# Side-chain edits in a minibinder against an actinomycete transcriptional regulator

The target was a transcriptional regulator from Actinomycetes, and the sequence used may represent one domain of it.

Target sequence: MATPRERKAVTSQASQASPTFTERARRRQIIDSTIELVSQRGYAGTSLAAIARHAGISKAAVLYHFGSKAELAEATLTHVFDRFAAHVRERMRAEPDPRSKLAAYVRAMVGYQREHRTHVRLITEVLLDDREGTRLRQPGQHDRHGRWQALAELLRQGQRAGQFRRFDADSVALAVGGAIDNVVSHWLADPDLDLDTATAELETFVLTAVEAR

Starting binder sequence: SEFEQAKKDFQVAKKIYLKAIKKVKKALKKAEKDGDEEATRKLRSKKRSLEGALSQKINYLFSFQL

In silico complex, binder last:
């Protein structure tokens, strides 16, 4: 049976022998605290010391994992964008055909932002403070021609399946993506907008616009 | 690149919109204190418009991440 000193040493070695487990858990804890505080206080109003206190760890531990407040902000944005993308992807995957996937896309794009206002507020606060435009990750090579390429591919899938009429998929993806952005932007600025009604109308608008006859 | 241009455009727009929003917020506080209901309604509408425009710029950058 190991002595207290041996158990402490063995526990330390076992943590290091599982190289990403403790690191991932600690990083997530810090990111969650960052989202909470920045959404309430803004980026400039949130110190690393405050984040550490909220997370129940030392400031030194925060700096070990993220190096700086700027690196933490980048990692937090990446985390939020990855969760957003996963949320949309999961709901689309649950649908059997391109038409129902498109409906799910519209609902999920709006629904995530409705359900996660602290994430939307975090994105806003971090980007408003980003003087040099360095906090956003560069898009991958598959995104080099613009936005909404995943949506355009879904539209092409619907055309190939005979569910959607003939049209230029890239142009329609820009229009659909733009409509989603406009509805959400107005909702964020106007608390009186009935987002449930606006989302239902947007879904109907989009489906009607693309359906084959 | 379209993303790099979008980042540059955002920095310019951000400065303009934040300055305009600050002025409107100051005028709104005065209108509310003075009980000027017409001015209050107009200034709230202007504030919403400016905040919506800034949000649209943020969403444009955001779309490169999804």
């Amino acid at each position: 049976m190991a002595t207290p000193r041996e158990r402490k040493a063995v526990t330390s070695q076992a943590s290091q022998a599982s190289p990403t487990f403790t690191e991932r858990a600690r990083r997530r804890q810090i990111i969650d605290s960052t989202i909470e505080l920045v959404s309430q206080r803004g980026y400039a109003g949130t110190s690393l010391a405050a984040i550490a206190r909220h997370a129940g760890i030392s400031k030194a531990a925060v700096l070990y994992h993220f190096g700086s407040k700027a690196e933490l902000a980048e990692a937090t944005l990446t985390h939020v964008f990855d969760r957003f993308a996963a949320h949309v992807r999961e709901r689309m995957r649950a649908e059997p055909d391109p038409r129902s996937k498109l409906a799910a896309y519209v609902r999920a794009m709006v629904g995530y932002q409705r359900e996660h206002r602290t994430h939307v507020r975090l994105i806003t606060e971090v980007l408003l403070d980003d003087r040099e435009g360095t906090r956003l990750r560069q898009p991958g090579q598959h995104d080099r021609h613009g936005r909404w390429q995943a949506l355009a591919e879904l539209l092409r899938q619907g055309q190939r399946a005979g569910q959607f009429r003939r049209f230029d998929a890239d142009s329609v993806a820009l229009a659909v993506g733009g409509a989603i952005d406009n509805v959400v932007s107005h909702w964020l600025a106007d608390p009186d907008l009935d987002l449930d009604t606006a989302t239902a109308e947007l879904e109907t608008f989009v489906l009607t616009a693309v359906e084959a006859r | 690149s379209e993303f790099e241009q979008a980042k540059k455009d955002f920095q310019v727009a951000k400065k303009i919109y934040l300055k305009a929003i600050k002025k409107v917020k100051k005028a709104l506080k005065k209108a509310e204190k003075d009980g000027d209901e017409e001015a209050t309604r107009k200034l709230r509408s202007k504030k919403r418009s400016l905040e919506g425009a800034l949000s649209q710029k943020i969403n444009y950058l955001f779309s490169f991440q999804l």

The site on the target combined nonpolar helical residues, including Phe81, Phe84, Leu127 and Leu128, with loop residues between Asp130 and Trp148 and a helical stretch from Asp181 to Ala189. The binder was a 66-residue minibinder that met this surface with two helices.

All structures and outcomes described here came from computational prediction, and none was measured experimentally. Each mutant carried one edit to the binder and was compared with the reference, meaning the best design up to that point.

## 1. Tyr60Trp

Tyr60Trp, in the binder's second helix, was predicted to impair binding. The tyrosine had rested against target Arg147, a pairing that suits an aromatic ring and the flat end of an arginine. The mutant could not be placed reliably on the target, so its contacts were unknown, although the larger indole may have been hard to accommodate. The starting design remained the reference.

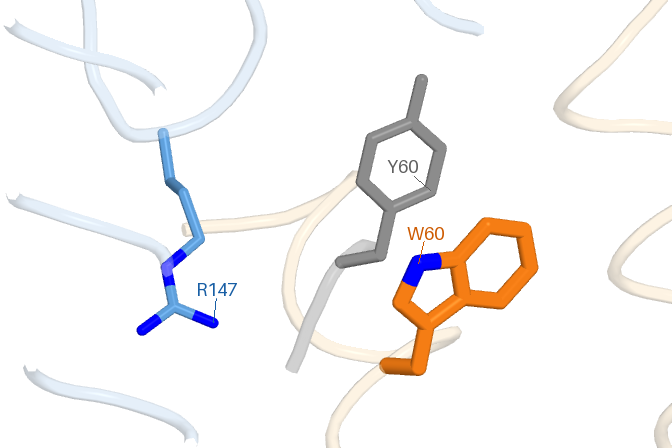
Tyr60Trp is shown with the old side chain in gray, the new one in orange and target Arg147 in blue. Dashes in these pictures mark polar contacts in a single prediction; a bond that most other predictions lack is treated as absent in the text.

## 2. Ser63Glu

Ser63Glu, near the end of the second helix, left predicted affinity about the same. Serine had hydrogen-bonded to target Arg147 and packed against Arg147 and Trp148. Glutamate kept the packing, lost the hydrogen bond and brought a negative charge close to target Asp181. These seemingly unfavorable changes did not explain the neutral outcome, and the edit was not kept.

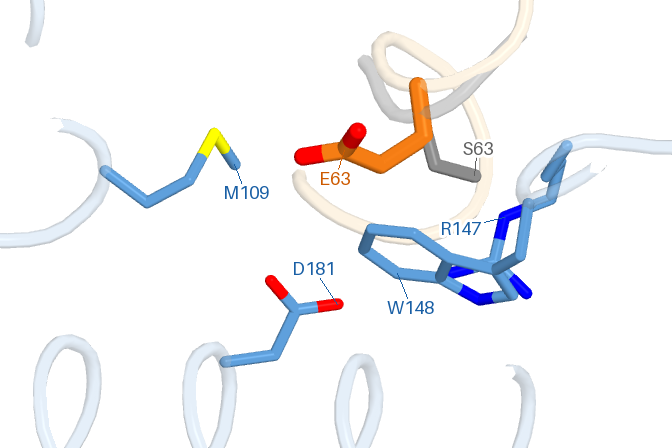
Ser63Glu is shown among target Met109, Arg147, Trp148 and Asp181.

## 3. Leu54Glu

With Leu54Glu, in the second helix, predicted affinity fell sharply. The binder's leucine had made a hydrophobic contact with target Leu128, and no dependable model of the mutant complex emerged. A carboxylate is costly to remove from water and was probably a poor partner for this nonpolar surface. Leucine was retained.

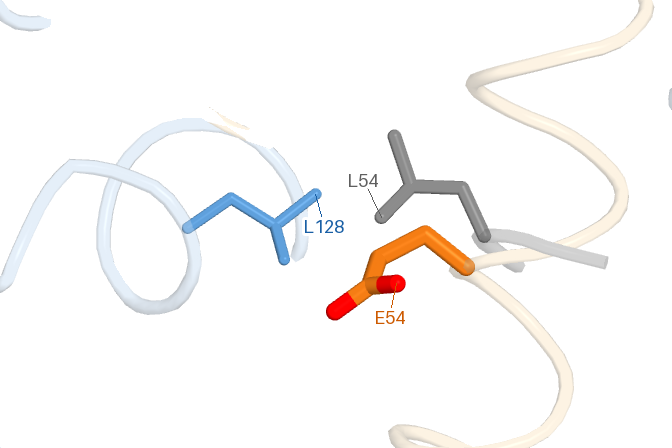
Leu54Glu is shown beside target Leu128.

## 4. Lys7Glu

The charge reversal Lys7Glu, in the first helix, was predicted to impair binding severely. Lysine had formed a hydrogen bond with the backbone of target Gly133. The mutant's position on the target was uncertain, but a charged glutamate cannot donate a hydrogen bond to a backbone carbonyl, which may account for the loss. The edit was discarded.

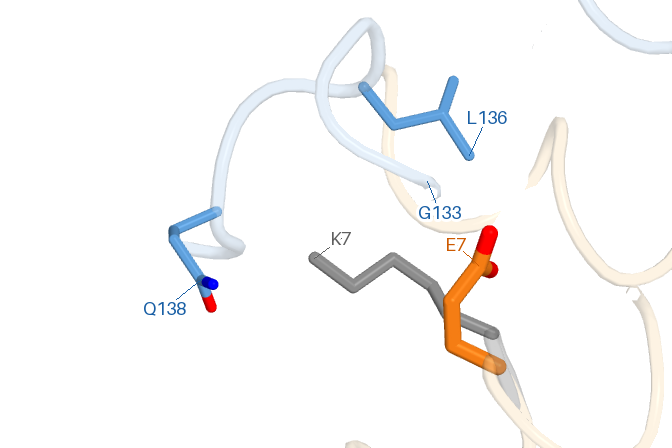
The Lys7Glu mutant is laid onto the reference pose, with target Gly133, Leu136 and Gln138.

## 5. Ser55Tyr

Ser55Tyr, in the second helix, was predicted to improve binding. Serine had only grazed target Ser185, whereas tyrosine lay against Ser185, Leu188 and Ala189. Hydrogen bonds also appeared between the backbone of binder Gln56 and target Ser185, and between binder Asn59 and the backbone of target Asp181. The ring probably covered a largely nonpolar patch beyond the reach of serine and helped seat one helix against the other. This mutant became the reference.

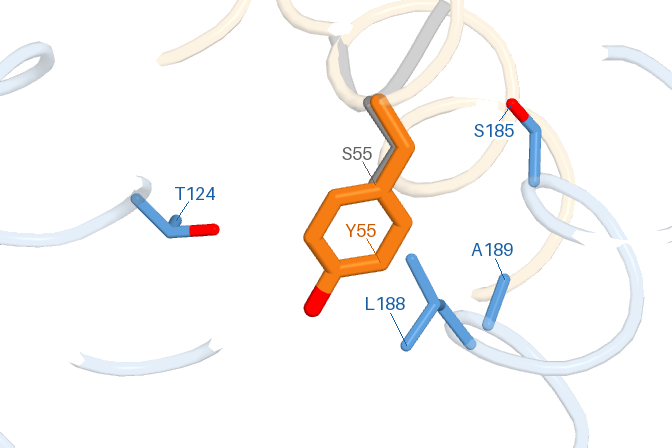
Ser55Tyr is shown with target Thr124, Ser185, Leu188 and Ala189.

## 6. Phe3Tyr

After Phe3Tyr, near the start of the first helix, predicted affinity decreased. Both rings contacted target Leu136, Gln138 and Pro139, and tyrosine added a hydrogen bond to the backbone of target Arg137. Elsewhere, binder Phe64 gained contact with target Gly146, while binder Asn59 lost its bond to the target Asp181 backbone. The contacts gave no clear explanation, though the new bond may not have repaid the cost of stripping water from the hydroxyl. Phenylalanine stayed.

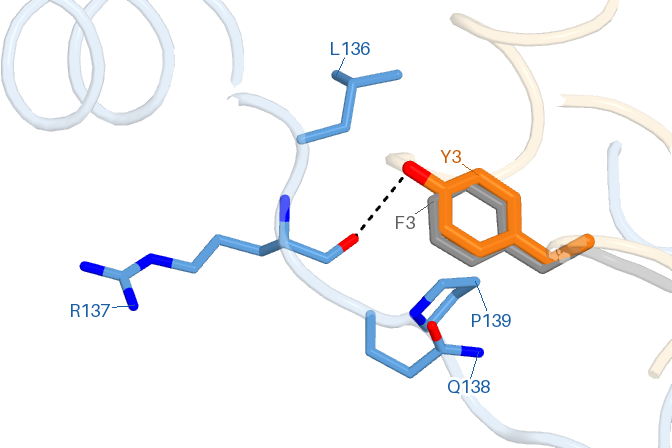
Phe3Tyr is shown against target Leu136, Arg137, Gln138 and Pro139.

## 7. Gln11Trp

Gln11Trp, in the first helix, caused a large fall in predicted affinity. Glutamine had hydrogen-bonded to the backbone of target Asp130. Tryptophan bonded to the backbones of target Asp130 and Arg131 and packed against both residues and Gly133. However, binder Asn59 lost its bond to the target Asp181 backbone, and binder Ser63 lost contact with target Trp148. Fitting the bulky ring against the loop may have disturbed the interface elsewhere. The reference was unchanged.

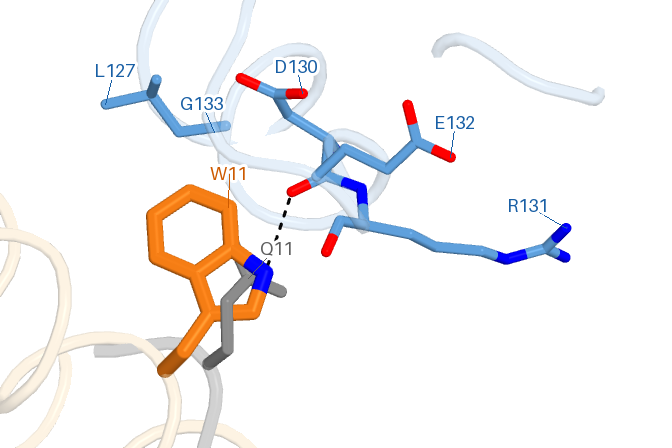
Gln11Trp is shown with target Leu127, Asp130, Arg131, Glu132 and Gly133.

## 8. Asn59Gln

With Asn59Gln, in the second helix, predicted affinity rose. Asparagine had touched target Asp181 and hydrogen-bonded to its backbone and to Ser185. Glutamine, one methylene longer, bonded instead to target Gln113 and packed against Asp181 and Val184. Binder Glu2 also gained packing and a hydrogen bond with target His145, while binder Tyr60 and Phe64 lost contact with target Arg147. The extra reach probably gave the amide a better-placed partner. This mutant, which also carried Ser55Tyr, became the reference.

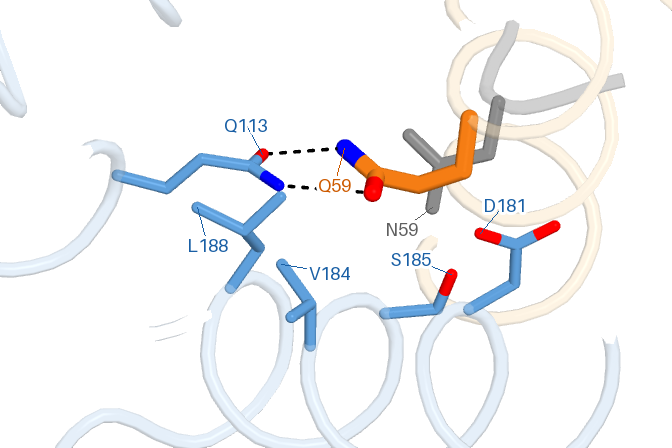
Asn59Gln is shown among target Gln113, Asp181, Val184, Ser185 and Leu188.

## 9. Gln59Phe

Gln59Phe, at the same position, was predicted to impair binding. The ring spread across target Gln113, Asp181, Val184, Ser185 and Leu188 but could not form glutamine's hydrogen bond to Gln113. Binder Tyr60 gained packing and Ser63 a hydrogen bond with target Arg147, whereas binder Glu2 and Phe3 parted from target His145 and Arg137, respectively. Broader packing apparently could not replace a matched amide in these partly polar surroundings, and glutamine was retained.

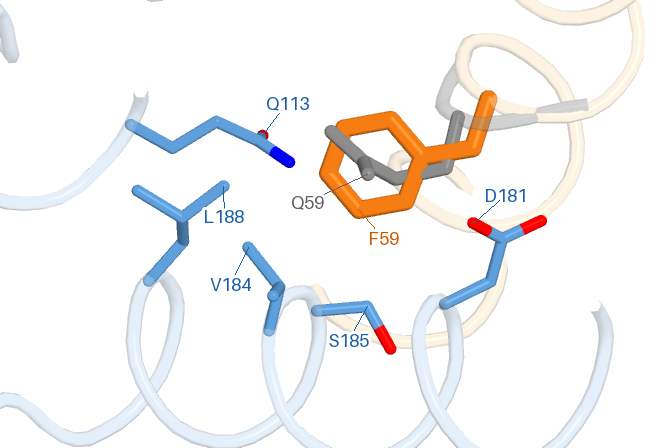
Gln59Phe is shown with target Gln113, Asp181, Val184, Ser185 and Leu188.

## 10. Tyr60Phe

Tyr60Phe made no appreciable difference to predicted affinity. In the reference, this second-helix tyrosine lay against target Trp148. Phenylalanine contacted target Arg147 instead, as did binder Phe64, and binder Glu2 lost its interactions with target His145. Together with Tyr60Trp, this suggested that a six-membered ring suited the position and that the hydroxyl mattered little. The edit was not carried forward.

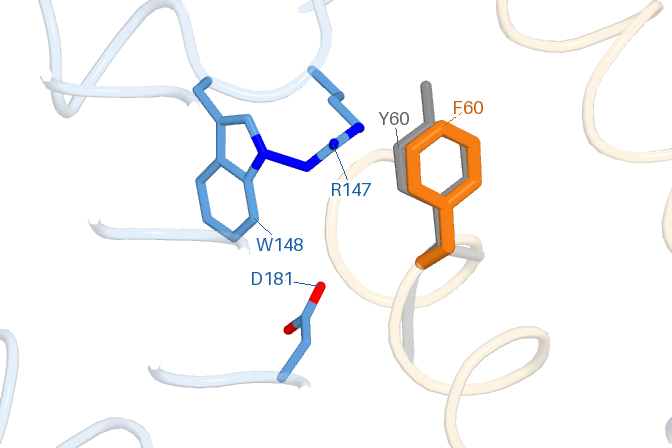
Tyr60Phe is shown near target Arg147, Trp148 and Asp181.

## 11. Gln11Trp

When Gln11Trp was made in the reference containing Asn59Gln, predicted affinity decreased. This time tryptophan only packed against target Arg131, with nothing replacing glutamine's bond to the Asp130 backbone. Binder Glu2 lost its hold on target His145, and binder Phe3 no longer touched target Arg137. Tryptophan thus fared worse in both backgrounds, suggesting that a slim polar side chain suited this loop better. Glutamine stayed.

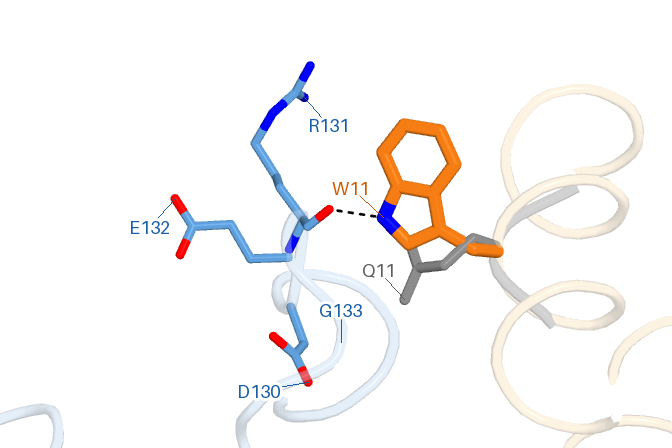
Gln11Trp is shown beside target Asp130, Arg131, Glu132 and Gly133.

## 12. Leu54Gly

Leu54Gly was predicted to impair binding greatly. It removed the side chain that had met target Leu128, and the mutant had no reliable placement. Glycine may also have destabilized the second helix, but the similar outcome with glutamate pointed to lost hydrophobic contact as the shared cause. The edit was dropped.

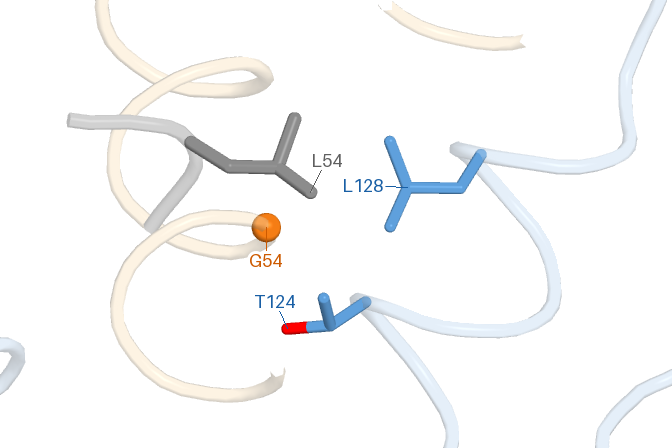
Leu54Gly is shown with target Thr124 and Leu128.

## 13. Phe3Ser

With Phe3Ser, in the first helix, predicted affinity fell steeply. The phenyl ring had lain along the target loop from Leu136 to Pro139, and how the mutant would sit was unresolved. Serine was probably too small and polar to cover that surface. Since tyrosine had also fared worse, the position appeared to favor a wholly nonpolar ring. Phenylalanine was kept.

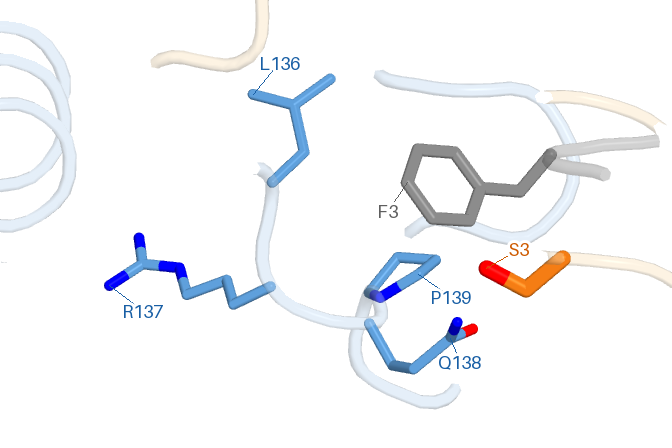
The Phe3Ser mutant is laid onto the reference pose, with target Leu136, Arg137, Gln138 and Pro139.

## 14. Gly52Val

Gly52Val, in the second helix, increased predicted affinity. Glycine had made only marginal contact with target Ser185 and Ala189, whereas valine rested against target His186. Binder Tyr60 and Phe64 regained contact with target Arg147, and binder Glu2 lost its interactions with target His145. Valine probably filled unused space, and replacing a flexible glycine may also have steadied the helix. This mutant became the reference.

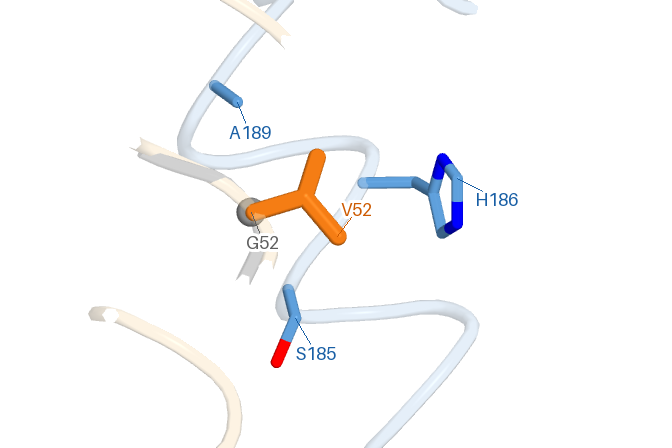
Gly52Val is shown with target Ser185, His186 and Ala189.

## 15. Phe64Val

Phe64Val, near the end of the second helix, produced a large decrease in predicted affinity. Valine still touched target Pro139 and Arg147, but binder Phe3 lost contact with target Leu136 and Arg137, and binder Glu4 lost its hydrogen bond to target Gln138. New contacts of binder Lys14, Ile58 and Leu61 with target Leu127, Ile123 and Phe81, respectively, did not compensate. The larger ring may have helped hold the start of the first helix against the target loop. The edit was not adopted.

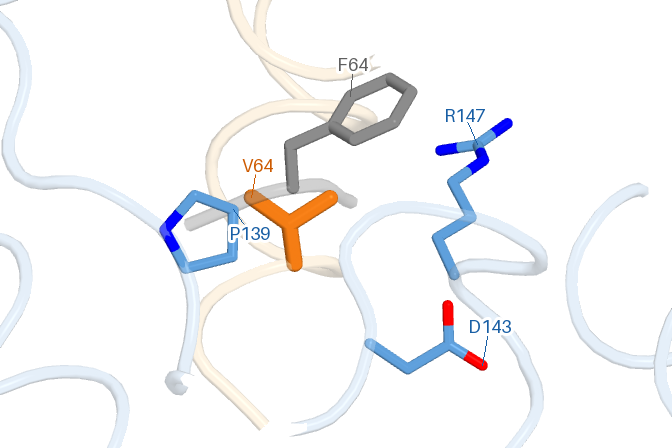
Phe64Val is shown with target Pro139, Asp143 and Arg147.

## 16. Gln59Asp

Gln59Asp was predicted to impair binding severely. The shorter aspartate hydrogen-bonded to target Ser185, lost glutamine's contacts with target Gln113 and Val184, and placed its negative charge against target Asp181. The backbone of binder Gln65 also lost a hydrogen bond to target Arg137. Charge repulsion probably compounded the loss of reach, and the reference was retained.

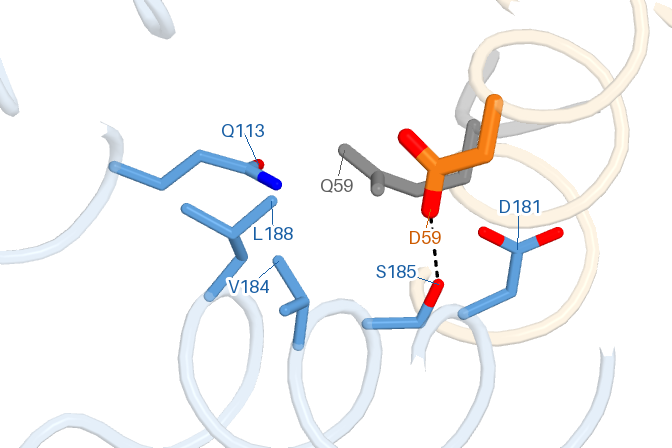
Gln59Asp is shown among target Gln113, Asp181, Val184, Ser185 and Leu188.

## Final design and target preferences

The best design combined Gly52Val, Ser55Tyr and Asn59Gln. Its predicted affinity was far higher than that of the starting design, and its interface was modelled with confidence.

Final binder sequence: SEFEQAKKDFQVAKKIYLKAIKKVKKALKKAEKDGDEEATRKLRSKKRSLEVALYQKIQYLFSFQL

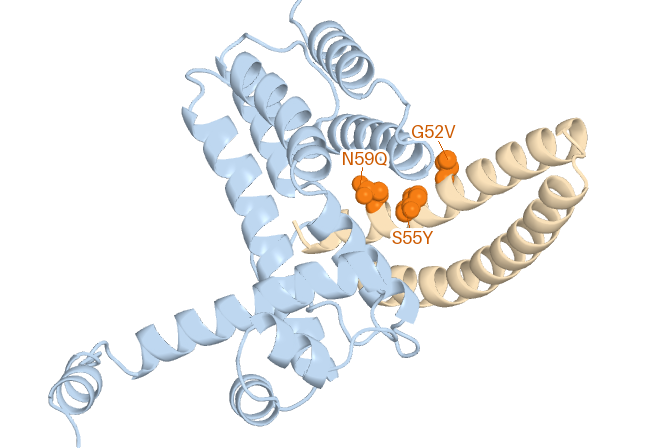
The final complex is shown with the target in pale blue, the binder in pale orange and the side chains that differ from the start as orange spheres.

Along the target loops, the predictions favored phenylalanine at binder positions 3 and 64, with binder Lys7 and Gln11 as slender hydrogen-bond donors to the target backbone. Position 60 accepted tyrosine or phenylalanine, and position 63 serine or glutamate. Against the target helices, the favored binder residues were a hydrophobic Leu54 on target Leu128, a compact Val52 on His186, an aromatic Tyr55 over Leu188 and Ala189, and a neutral Gln59 long enough to reach Gln113. Binder Phe62 and Leu66 covered target Phe81 and Phe84, but were never varied.

The predictions disfavored acidic side chains at binder positions 7, 54 and 59, smaller ones at 3, 54 and 64, tryptophan at 11 and 60, tyrosine at 3 and phenylalanine at 59. Added contacts alone did not raise predicted affinity, and appeared to help only where the side chain's size and polarity matched the target surface.